# Nanobody design against a Novosphingobium phage tail assembly protein

The target is a phage tail assembly protein from Novosphingobium, possibly just one domain of it.

Target sequence: MAKATDDIPEQLVITLRKPVTLGDITYTELRLREPTVGEMIELGADEGWKADAKAIALISGVPEPAVRSLGVRDGKQASGYLARFLIDAPSTGAAD

Starting nanobody, numbered sequentially along the chain: EVQLVESGGGLVQAGGSLRLSCVASGIGKLSNAMAWYRQPPGNERDWVATIFLSATLYADSVKGRFTVSRDNAKNTLYLQMNSLEPEDTATYYCWDFFNDIWGQGTLVTVSS

Predicted starting complex, target first:
């Protein structure tokens, strides 16, 4: 993870190891973007893989039922990208 | 509200190991996004590791030596530090991203 704070691409496209199908639509990739502040507020309430699935669905636009069918390796790659946006430059000292 | 308390710091020789703990107290719980930062003497606070959902991320300087983990039943965040170097000497802080709360810090001193 070189340059964890400065070099986050505006979009990450993940080609799925195993495509997922919901109804007549087959998803072969995820397109992830930076979450908004409002989206991060919503994501803070859940735990475990349920929270991962909600986050991925919200950020990629892929419906949550389809996201729940992702292979775990694809899911972890997506969550790893989202986690990079949580790394802030620290403030000086201990004060706020 | 939530208060974070770090512990486990101390004096250790280079090559040694320590495990730091960060316990959330009060009526709150650790959020889905927790991190460790450190402040070396006379320097700025630097990012060390982040745990968010199922993902863990590490600064290059600690990758392969430090492991962040959590135990939700104990409401505790951990940092396992192995192969410690004198340059790891710092006050270590845990940070809860969603609650925007810092702990008070625990001092780690690594002697050569």
């Amino acid at each position: 993870m070189a340059k964890a704070t400065d070099d986050i691409p505006e979009q990450l496209v993940i080609t799925l190891r195993k495509p997922v199908t919901l109804g007549d639509i087959t998803y072969t990739e995820l397109r992830l973007r930076e979450p908004t502040v409002g989206e991060m507020i919503e994501l803070g309430a859940d735990e475990g893989w349920k929270a991962d699935a909600k986050a991925i669905a919200l950020i990629s636009g892929v419906p949550e039922p389809a996201v729940r069918s992702l292979g775990v390796r694809d899911g972890k790659q997506a969550s790893g990208y989202l986690a990079r946006f949580l790394i802030d430059a620290p403030s000086t000292g201990a004060a706020d | 509200e939530v208060q974070l308390v770090e512990s486990g710091g101390g004096l250790v020789q280079a090559g040694g190991s320590l495990r730091l703990s960060c316990v959330a107290s009060g009526i709150g719980k650790l959020s889905n996004a927790m991190a460790w930062y450190r402040q070396p003497p006379g320097n700025e606070r630097d990012w060390v590791a982040t745990i968010f959902l199922s993902a863990t991320l590490y600064a290059d300087s600690v990758k392969g030596r430090f492991t962040v983990s959590r135990d939700n039943a104990k409401n505790t965040l951990y940092l396992q530090m192995n192969s410690l170097e004198p340059e790891d000497t710092a006050t270590y802080y845990c940070w809860d991203f969603f609650n925007d709360i810092w702990g008070q810090g625990t001092l780690v001193t690594v002697s050569s």

All structures and binding outcomes here are computed predictions, not measurements.

## 1. Ser54Thr/Phe98Tyr/Asp100Asn

This mutant ranks higher than the starting nanobody and becomes the template, the design on which the next changes are made and against which they are judged. In CDR2, Ser54 touches the target's Trp49 and hydrogen-bonds to its Asp52. Threonine keeps both interactions, extends the packing to target Gly48 and Asp52, and adds a backbone hydrogen bond to that aspartate. In CDR3, Phe98 only rests against the target's Met40, whereas tyrosine also hydrogen-bonds to the Met40 backbone and reaches target Gly44. Position 100 makes no lasting contact before or after.

Thr54 and Tyr98 each keep the old chemistry and add one small group, a methyl or a hydroxyl. Either could explain the gain, but the three changes arrive together and none can be credited alone.

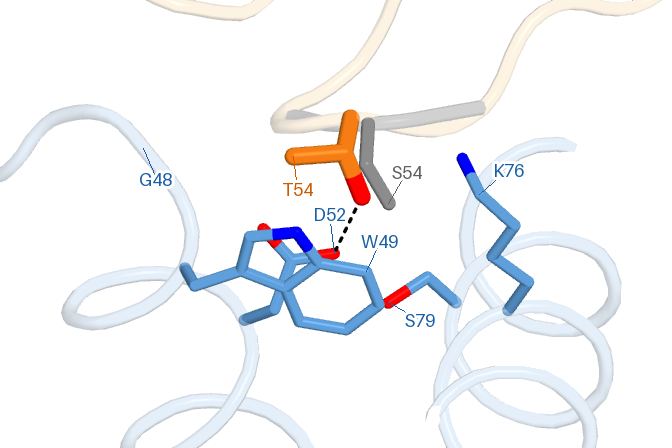
Ser54Thr beside target Gly48, Trp49 and Asp52, with the old side chain in gray, the new one in orange and the target's residues in blue. The close-ups each come from a single predicted structure, whose polar contacts are dashed; the text follows the consensus of the predictions, so the two can differ.

## 2. Leu53Gln/Ala55Thr/Tyr98Ile

The mutant is expected to be a much weaker binder, and the template stays. No reliable bound arrangement emerges, so only the old contacts offer clues. The nanobody's Leu53 lies against target Ala51 and Asp52, and its Ala55 against Ser79 on another target helix. Glutamine makes the first site polar, threonine may crowd the second, and isoleucine has no side-chain donor to replace Tyr98's hydrogen bond to target Met40. Any of these could contribute.

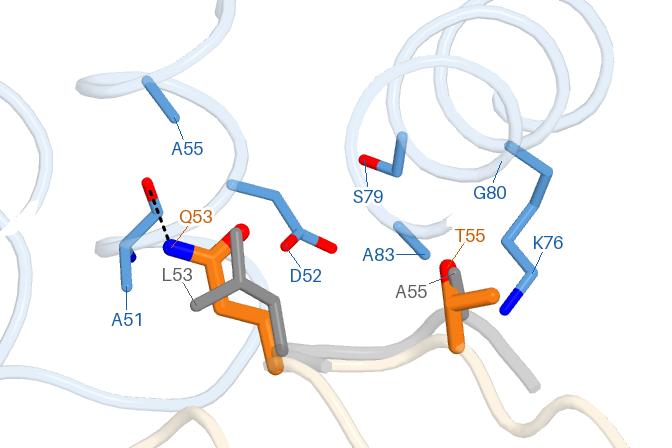
Leu53Gln and Ala55Thr with target Ala51, Asp52, Ser79 and Gly80.

## 3. Leu57Ile

With this single CDR2 change the nanobody is expected to be a stronger binder, and the mutant becomes the template. Leu57 sits against target Ala83 and Arg84, near the end of a helix, and Ile87 in the following loop. Isoleucine holds those contacts and adds target Gly80. The two side chains are isomers, so the likely advantage is shape. Glycine leaves an open spot on a helix surface, and isoleucine seems better able to cover it while still reaching Arg84.

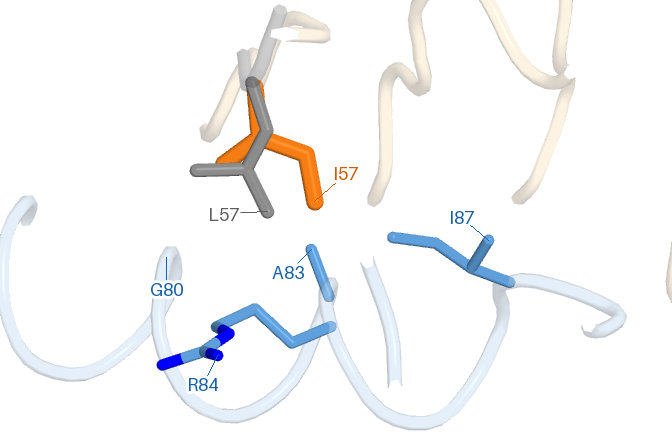
Leu57Ile with target Gly80, Ala83, Arg84 and Ile87.

## 4. Thr54Met

Methionine at position 54 ranks far lower and is not kept. It still touches target Trp49 and Asp52, retains the backbone hydrogen bond to Asp52, and stretches across to target Gly75 and Lys76. However, it gives up the contact with Gly48 and the side-chain hydrogen bond to Asp52. Serine and threonine both supply that bond, which suggests that a short hydroxyl-bearing side chain next to this carboxylate is worth more than extra reach.

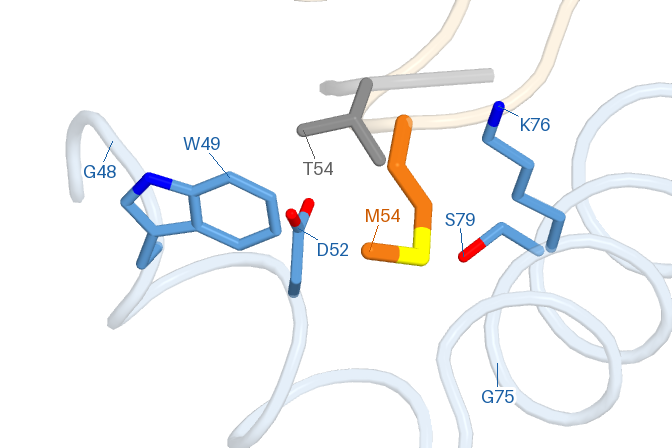
Thr54Met with target Gly48, Trp49, Asp52, Gly75 and Lys76.

## 5. Trp95Gln/Asn99Lys

This pair of CDR3 changes ranks higher, and both pass into the template. Trp95 only grazes target Leu86 and Asp88, and glutamine makes no steady contact at all. Position 99 has no stable partner on the target as either asparagine or lysine. Elsewhere, the framework's Tyr37 gains packing against target Asp88, while the nanobody's Ile57 loses touch with target Ile87.

The contacts do not clearly explain the gain. Removing a bulky indole may let the target's loop settle closer to the framework, but the lysine could also matter.

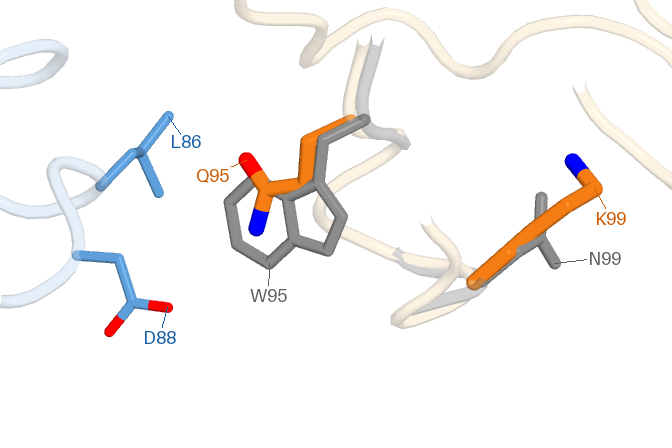
Trp95Gln and Asn99Lys with target Leu86 and Asp88.

## 6. Leu53Met/Ala55Asn/Ile57Val

A much weaker binder is expected from these CDR2 changes, so the template is unchanged. Met53 keeps leucine's contacts with target Ala51 and Asp52 and adds the target's Ala55. Asn55, where alanine simply touched target Ser79, hydrogen-bonds to that serine and to the Lys76 backbone, and also meets Gly80. The nanobody's Thr50 picks up target Leu86, and its Thr54 gains a backbone hydrogen bond to Lys76.

Against these gains, Val57 retains only target Ala83, losing Gly80 and Arg84. Valine is branched like isoleucine but may be too short, and the larger residues at 53 and 55 may strain the fit. New hydrogen bonds do not guarantee a better prediction.

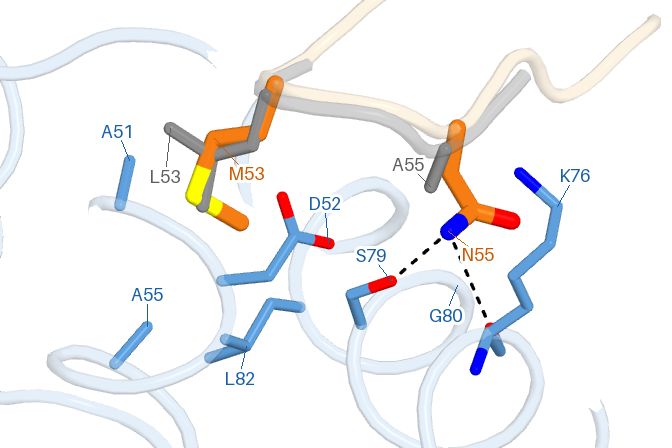
Leu53Met and Ala55Asn with target Ala51, Asp52, Ala55, Lys76, Ser79 and Gly80.

## 7. Ile57Tyr/Phe97Leu/Tyr98Phe

The mutant ranks far below the template and is set aside. Its placement on the target is too uncertain to read contacts from. A tyrosine ring may be too large for the spot Ile57 occupies over target Gly80, Ala83 and Arg84. In CDR3, leucine removes the aromatic face that Phe97 presents to target Leu86, and Phe98 lacks the hydroxyl for bonding to target Met40. Their separate costs are unknown.

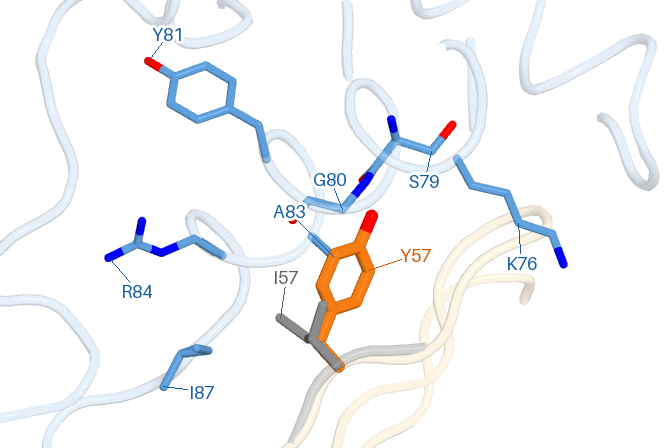
Ile57Tyr, with the mutant laid onto the template's pose, near target Gly80, Ala83, Arg84 and Ile87.

## 8. Asn32Lys/Thr54Gly/Tyr98Phe

This combination is expected to be a far weaker binder and is dropped, with no dependable model of the complex. Each change replaces a hydrogen-bonding side chain. Asn32 in CDR1 bonds to the backbone of target Leu43 and Asp46, a spacing that the longer lysine may not match. Glycine strips away the hydroxyl that Thr54 offers target Asp52, and phenylalanine does the same at position 98 beside target Met40. Losing polar anchors in all three CDRs is a plausible cause.

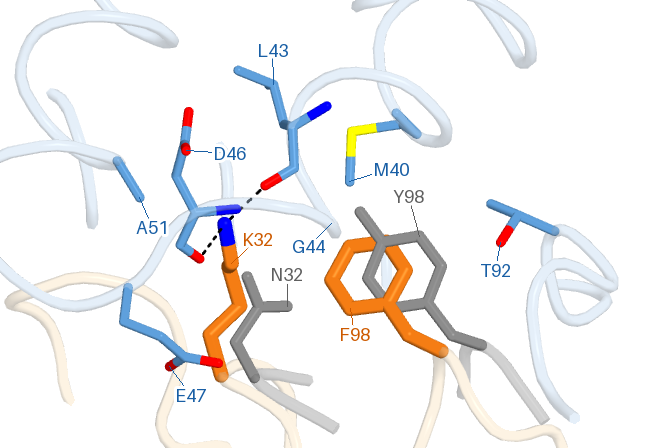
Asn32Lys and Tyr98Phe with target Met40, Leu43, Gly44 and Asp46.

## 9. Thr54Leu/Ala55Thr

The template stays, because this mutant ranks far lower. The prediction settles on no trustworthy binding mode. Leucine, like methionine, puts a larger nonpolar group at position 54 and cannot replace threonine's side-chain bond to target Asp52. That fits the earlier result for Thr54Met, although a branched Thr55 pressed against target Ser79 may add to the loss.

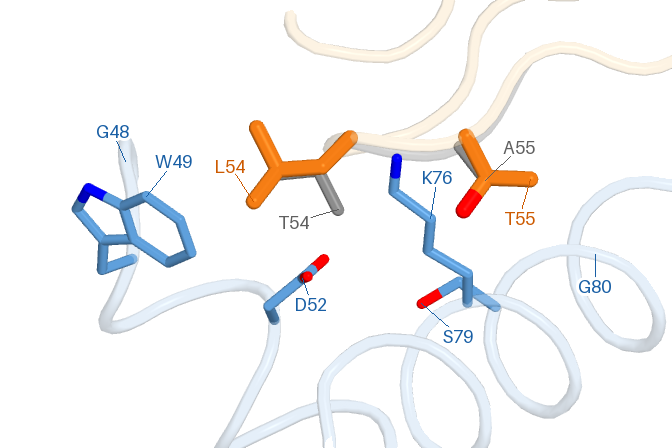
Thr54Leu and Ala55Thr with target Gly48, Trp49, Asp52 and Ser79.

## 10. Ala55Ser/Ile57Leu

Conservative as they are, these changes give a mutant that is expected to be a much weaker binder, and neither is kept. Ser55 preserves alanine's contact with target Ser79 and adds a hydrogen bond to the Gly80 backbone. Leu57 still meets target Ala83 and Arg84 but no longer covers Gly80.

Undoing Leu57Ile probably accounts for part of the drop, given its effect in mutant 3. The serine's new bond does not make up for it, and a polar group at this close approach may carry its own cost.

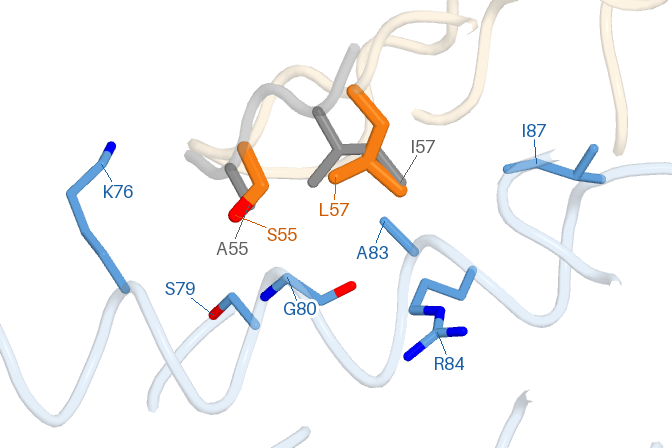
Ile57Leu and Ala55Ser with target Ser79, Gly80, Ala83 and Arg84.

## 11. Phe52Val/Leu53Arg/Ile57Gln

Far lower in rank than the template, this mutant is discarded, and it yields no credible docked structure. The nanobody's Phe52 normally sits in a hydrophobic patch formed by target Met40, Leu82, Ala83 and Leu86, which valine would probably leave underfilled. Arginine and glutamine also put charged or polar groups where Leu53 and Ile57 lie against the target's helices. Much of CDR2's nonpolar surface goes at once, so no single change can be blamed.

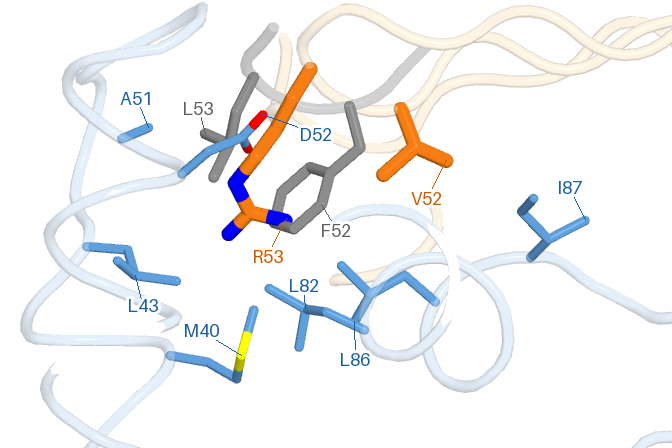
Leu53Arg and Phe52Val with target Met40, Ala51, Asp52, Leu82 and Leu86.

## 12. Ala33Thr/Ile57Arg

Here the expectation is a much weaker binder, and the template remains. The complex cannot be modelled with confidence. Arginine replaces the compact Ile57 with a long, positive side chain beside the target's own Arg84, so both poor shape and charge repulsion are possible. Ala33 in CDR1 makes only slight contact with target Leu86, but threonine could still crowd that position.

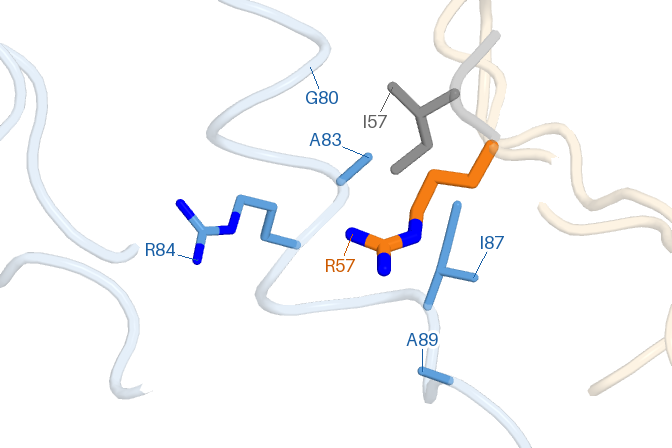
Ile57Arg with target Gly80, Ala83, Arg84 and Ile87.

## 13. Leu53Trp

Tryptophan at position 53 ranks far lower and is not adopted. It retains leucine's contacts with target Ala51 and Asp52 and spreads to the target's Leu43, Ala55 and Leu82. The nanobody's Ile57 also regains target Ile87. These contacts do not explain the loss. One possibility is that the rigid indole is too bulky to lodge between the target's helices without strain.

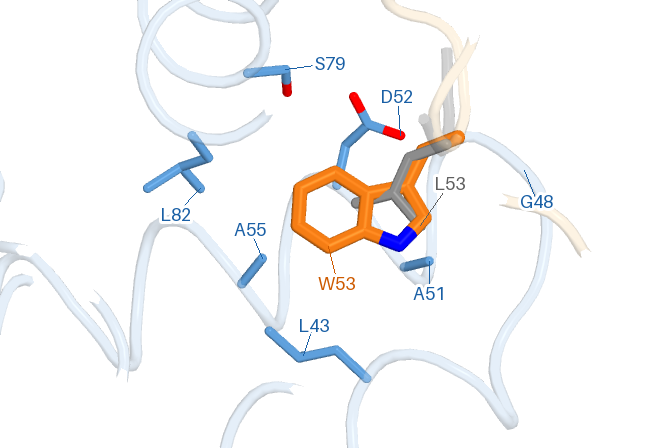
Leu53Trp with target Leu43, Ala51, Asp52, Ala55 and Leu82.

## 14. Asn32Asp/Thr50Pro

The mutant is expected to be a far weaker binder and goes no further, having no well-defined position on the target. Aspartate matches Asn32 in size but cannot donate hydrogen bonds to the backbone carbonyls of target Leu43 and Asp46. It also brings negative charge toward the target's acidic Asp46 and Glu47. Thr50 only brushes target Ala83 and Ile87, yet proline could distort the strand leading into the CDR2 loop. Either change might be enough.

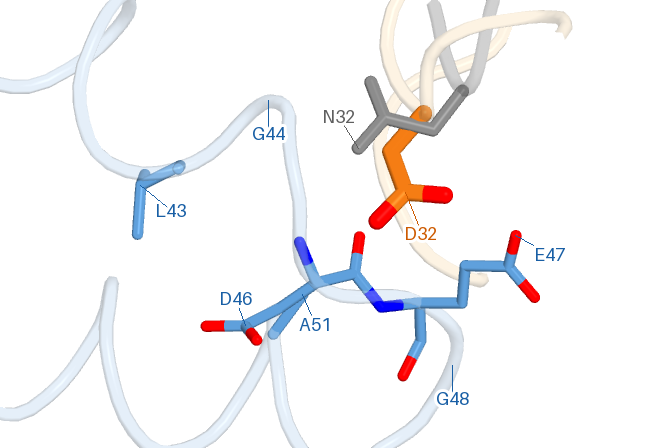
Asn32Asp with target Leu43, Gly44, Asp46 and Glu47.

## 15. Leu53Val

Valine ranks lower than leucine, though the drop is smaller than with tryptophan, and the template keeps Leu53. Val53 still touches target Ala51 and Asp52 and adds Gly48, but the neighboring Thr54 loses its backbone hydrogen bond to target Asp52. The shorter side chain may seat the loop differently. With both a larger and a smaller residue ranking lower, the site appears to suit leucine's size and shape.

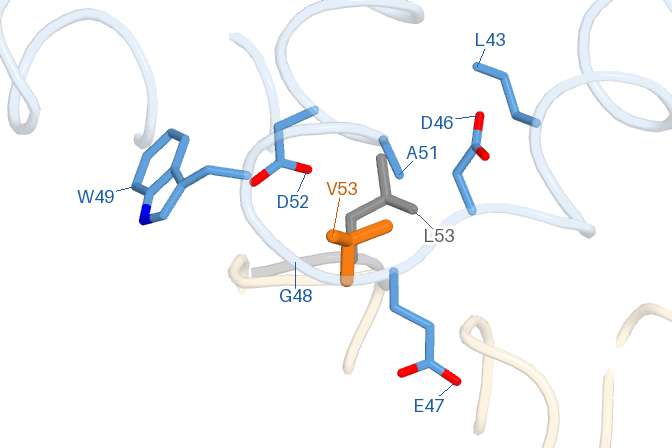
Leu53Val with target Gly48, Ala51 and Asp52.

## 16. Tyr98Arg

This mutant ranks about level with the template, which retains tyrosine. Arg98 keeps the hydrogen bond to the target's Met40 backbone and the contact with Gly44, and adds a bond to the Gly44 backbone, but gives up packing against Met40. The nanobody's Asn32 switches one backbone partner from target Leu43 to Gly44. Its Arg70 forms a salt bridge with target Glu47, and its Asn72 hydrogen-bonds to the same residue.

The gains and losses appear to cancel. Tyrosine and arginine both carry a hydrogen-bond donor on a long side chain, which may matter more here than an aromatic ring.

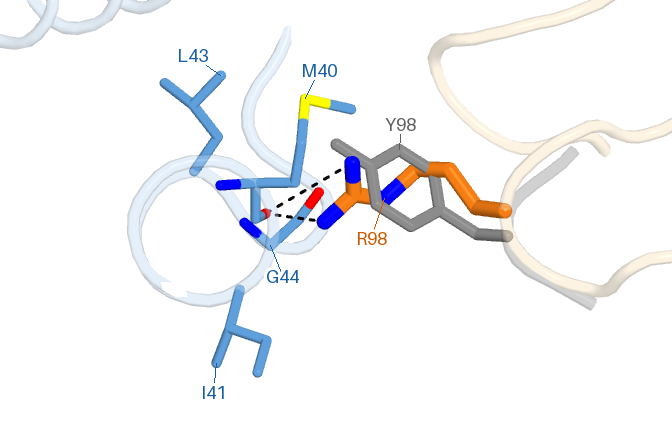
Tyr98Arg with target Met40, Leu43 and Gly44.

## The final design and what the target wants

The best design is mutant 5, which carries Ser54Thr/Leu57Ile/Trp95Gln/Phe98Tyr/Asn99Lys/Asp100Asn. It is expected to be a much stronger binder than the starting nanobody, with moderate confidence in the modelled interface.

Final sequence: EVQLVESGGGLVQAGGSLRLSCVASGIGKLSNAMAWYRQPPGNERDWVATIFLTATIYADSVKGRFTVSRDNAKNTLYLQMNSLEPEDTATYYCQDFYKNIWGQGTLVTVSS

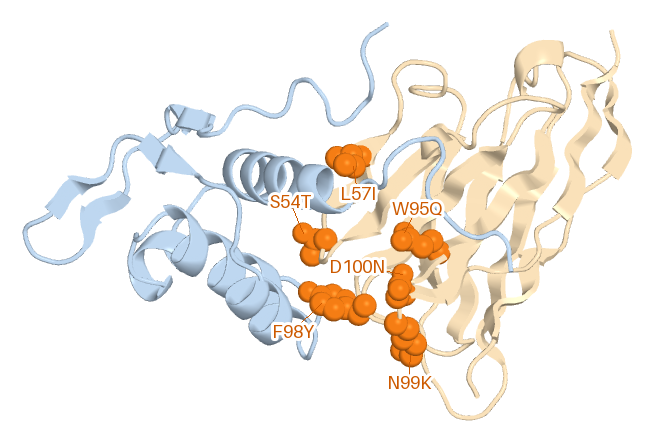
The final complex, with the target in pale blue, the nanobody in pale orange and the side chains that differ from the start as orange spheres.

The predictions favor a closely fitted CDR2 across the target's helices. Single changes give the firmest guidance: leucine at 53 against target Ala51 and Asp52, a short hydroxyl-bearing residue such as threonine at 54 for target Asp52, and isoleucine at 57 over target Gly80, Ala83 and Arg84. Phe52 in the hydrophobic patch and a small Ala55 against target Ser79 also look worth keeping, although they are only ever changed alongside other residues.

Around this core, the models favor hydrogen-bond donors for the target's backbone: Asn32 for Leu43 and Asp46, and tyrosine or arginine at 98 for Met40. The nanobody's Phe97 covers target Leu86. In the framework, Tyr37 meets target Asp88, Trp47 meets Ala4 and Ile87, and Glu44 meets Ser91, though none of these positions is varied. Gln95, Lys99 and Asn100 come from higher-ranking mutants but have no steady target contact.

The predictions argue against a much larger or a smaller residue at 53 and a long nonpolar one at 54. Less directly, they argue against enlarging 55, putting polar or bulky groups at 57, or placing a charge at 32. Several mutants gain contacts and still rank lower, so the predictions favor a precise fit over a broader one.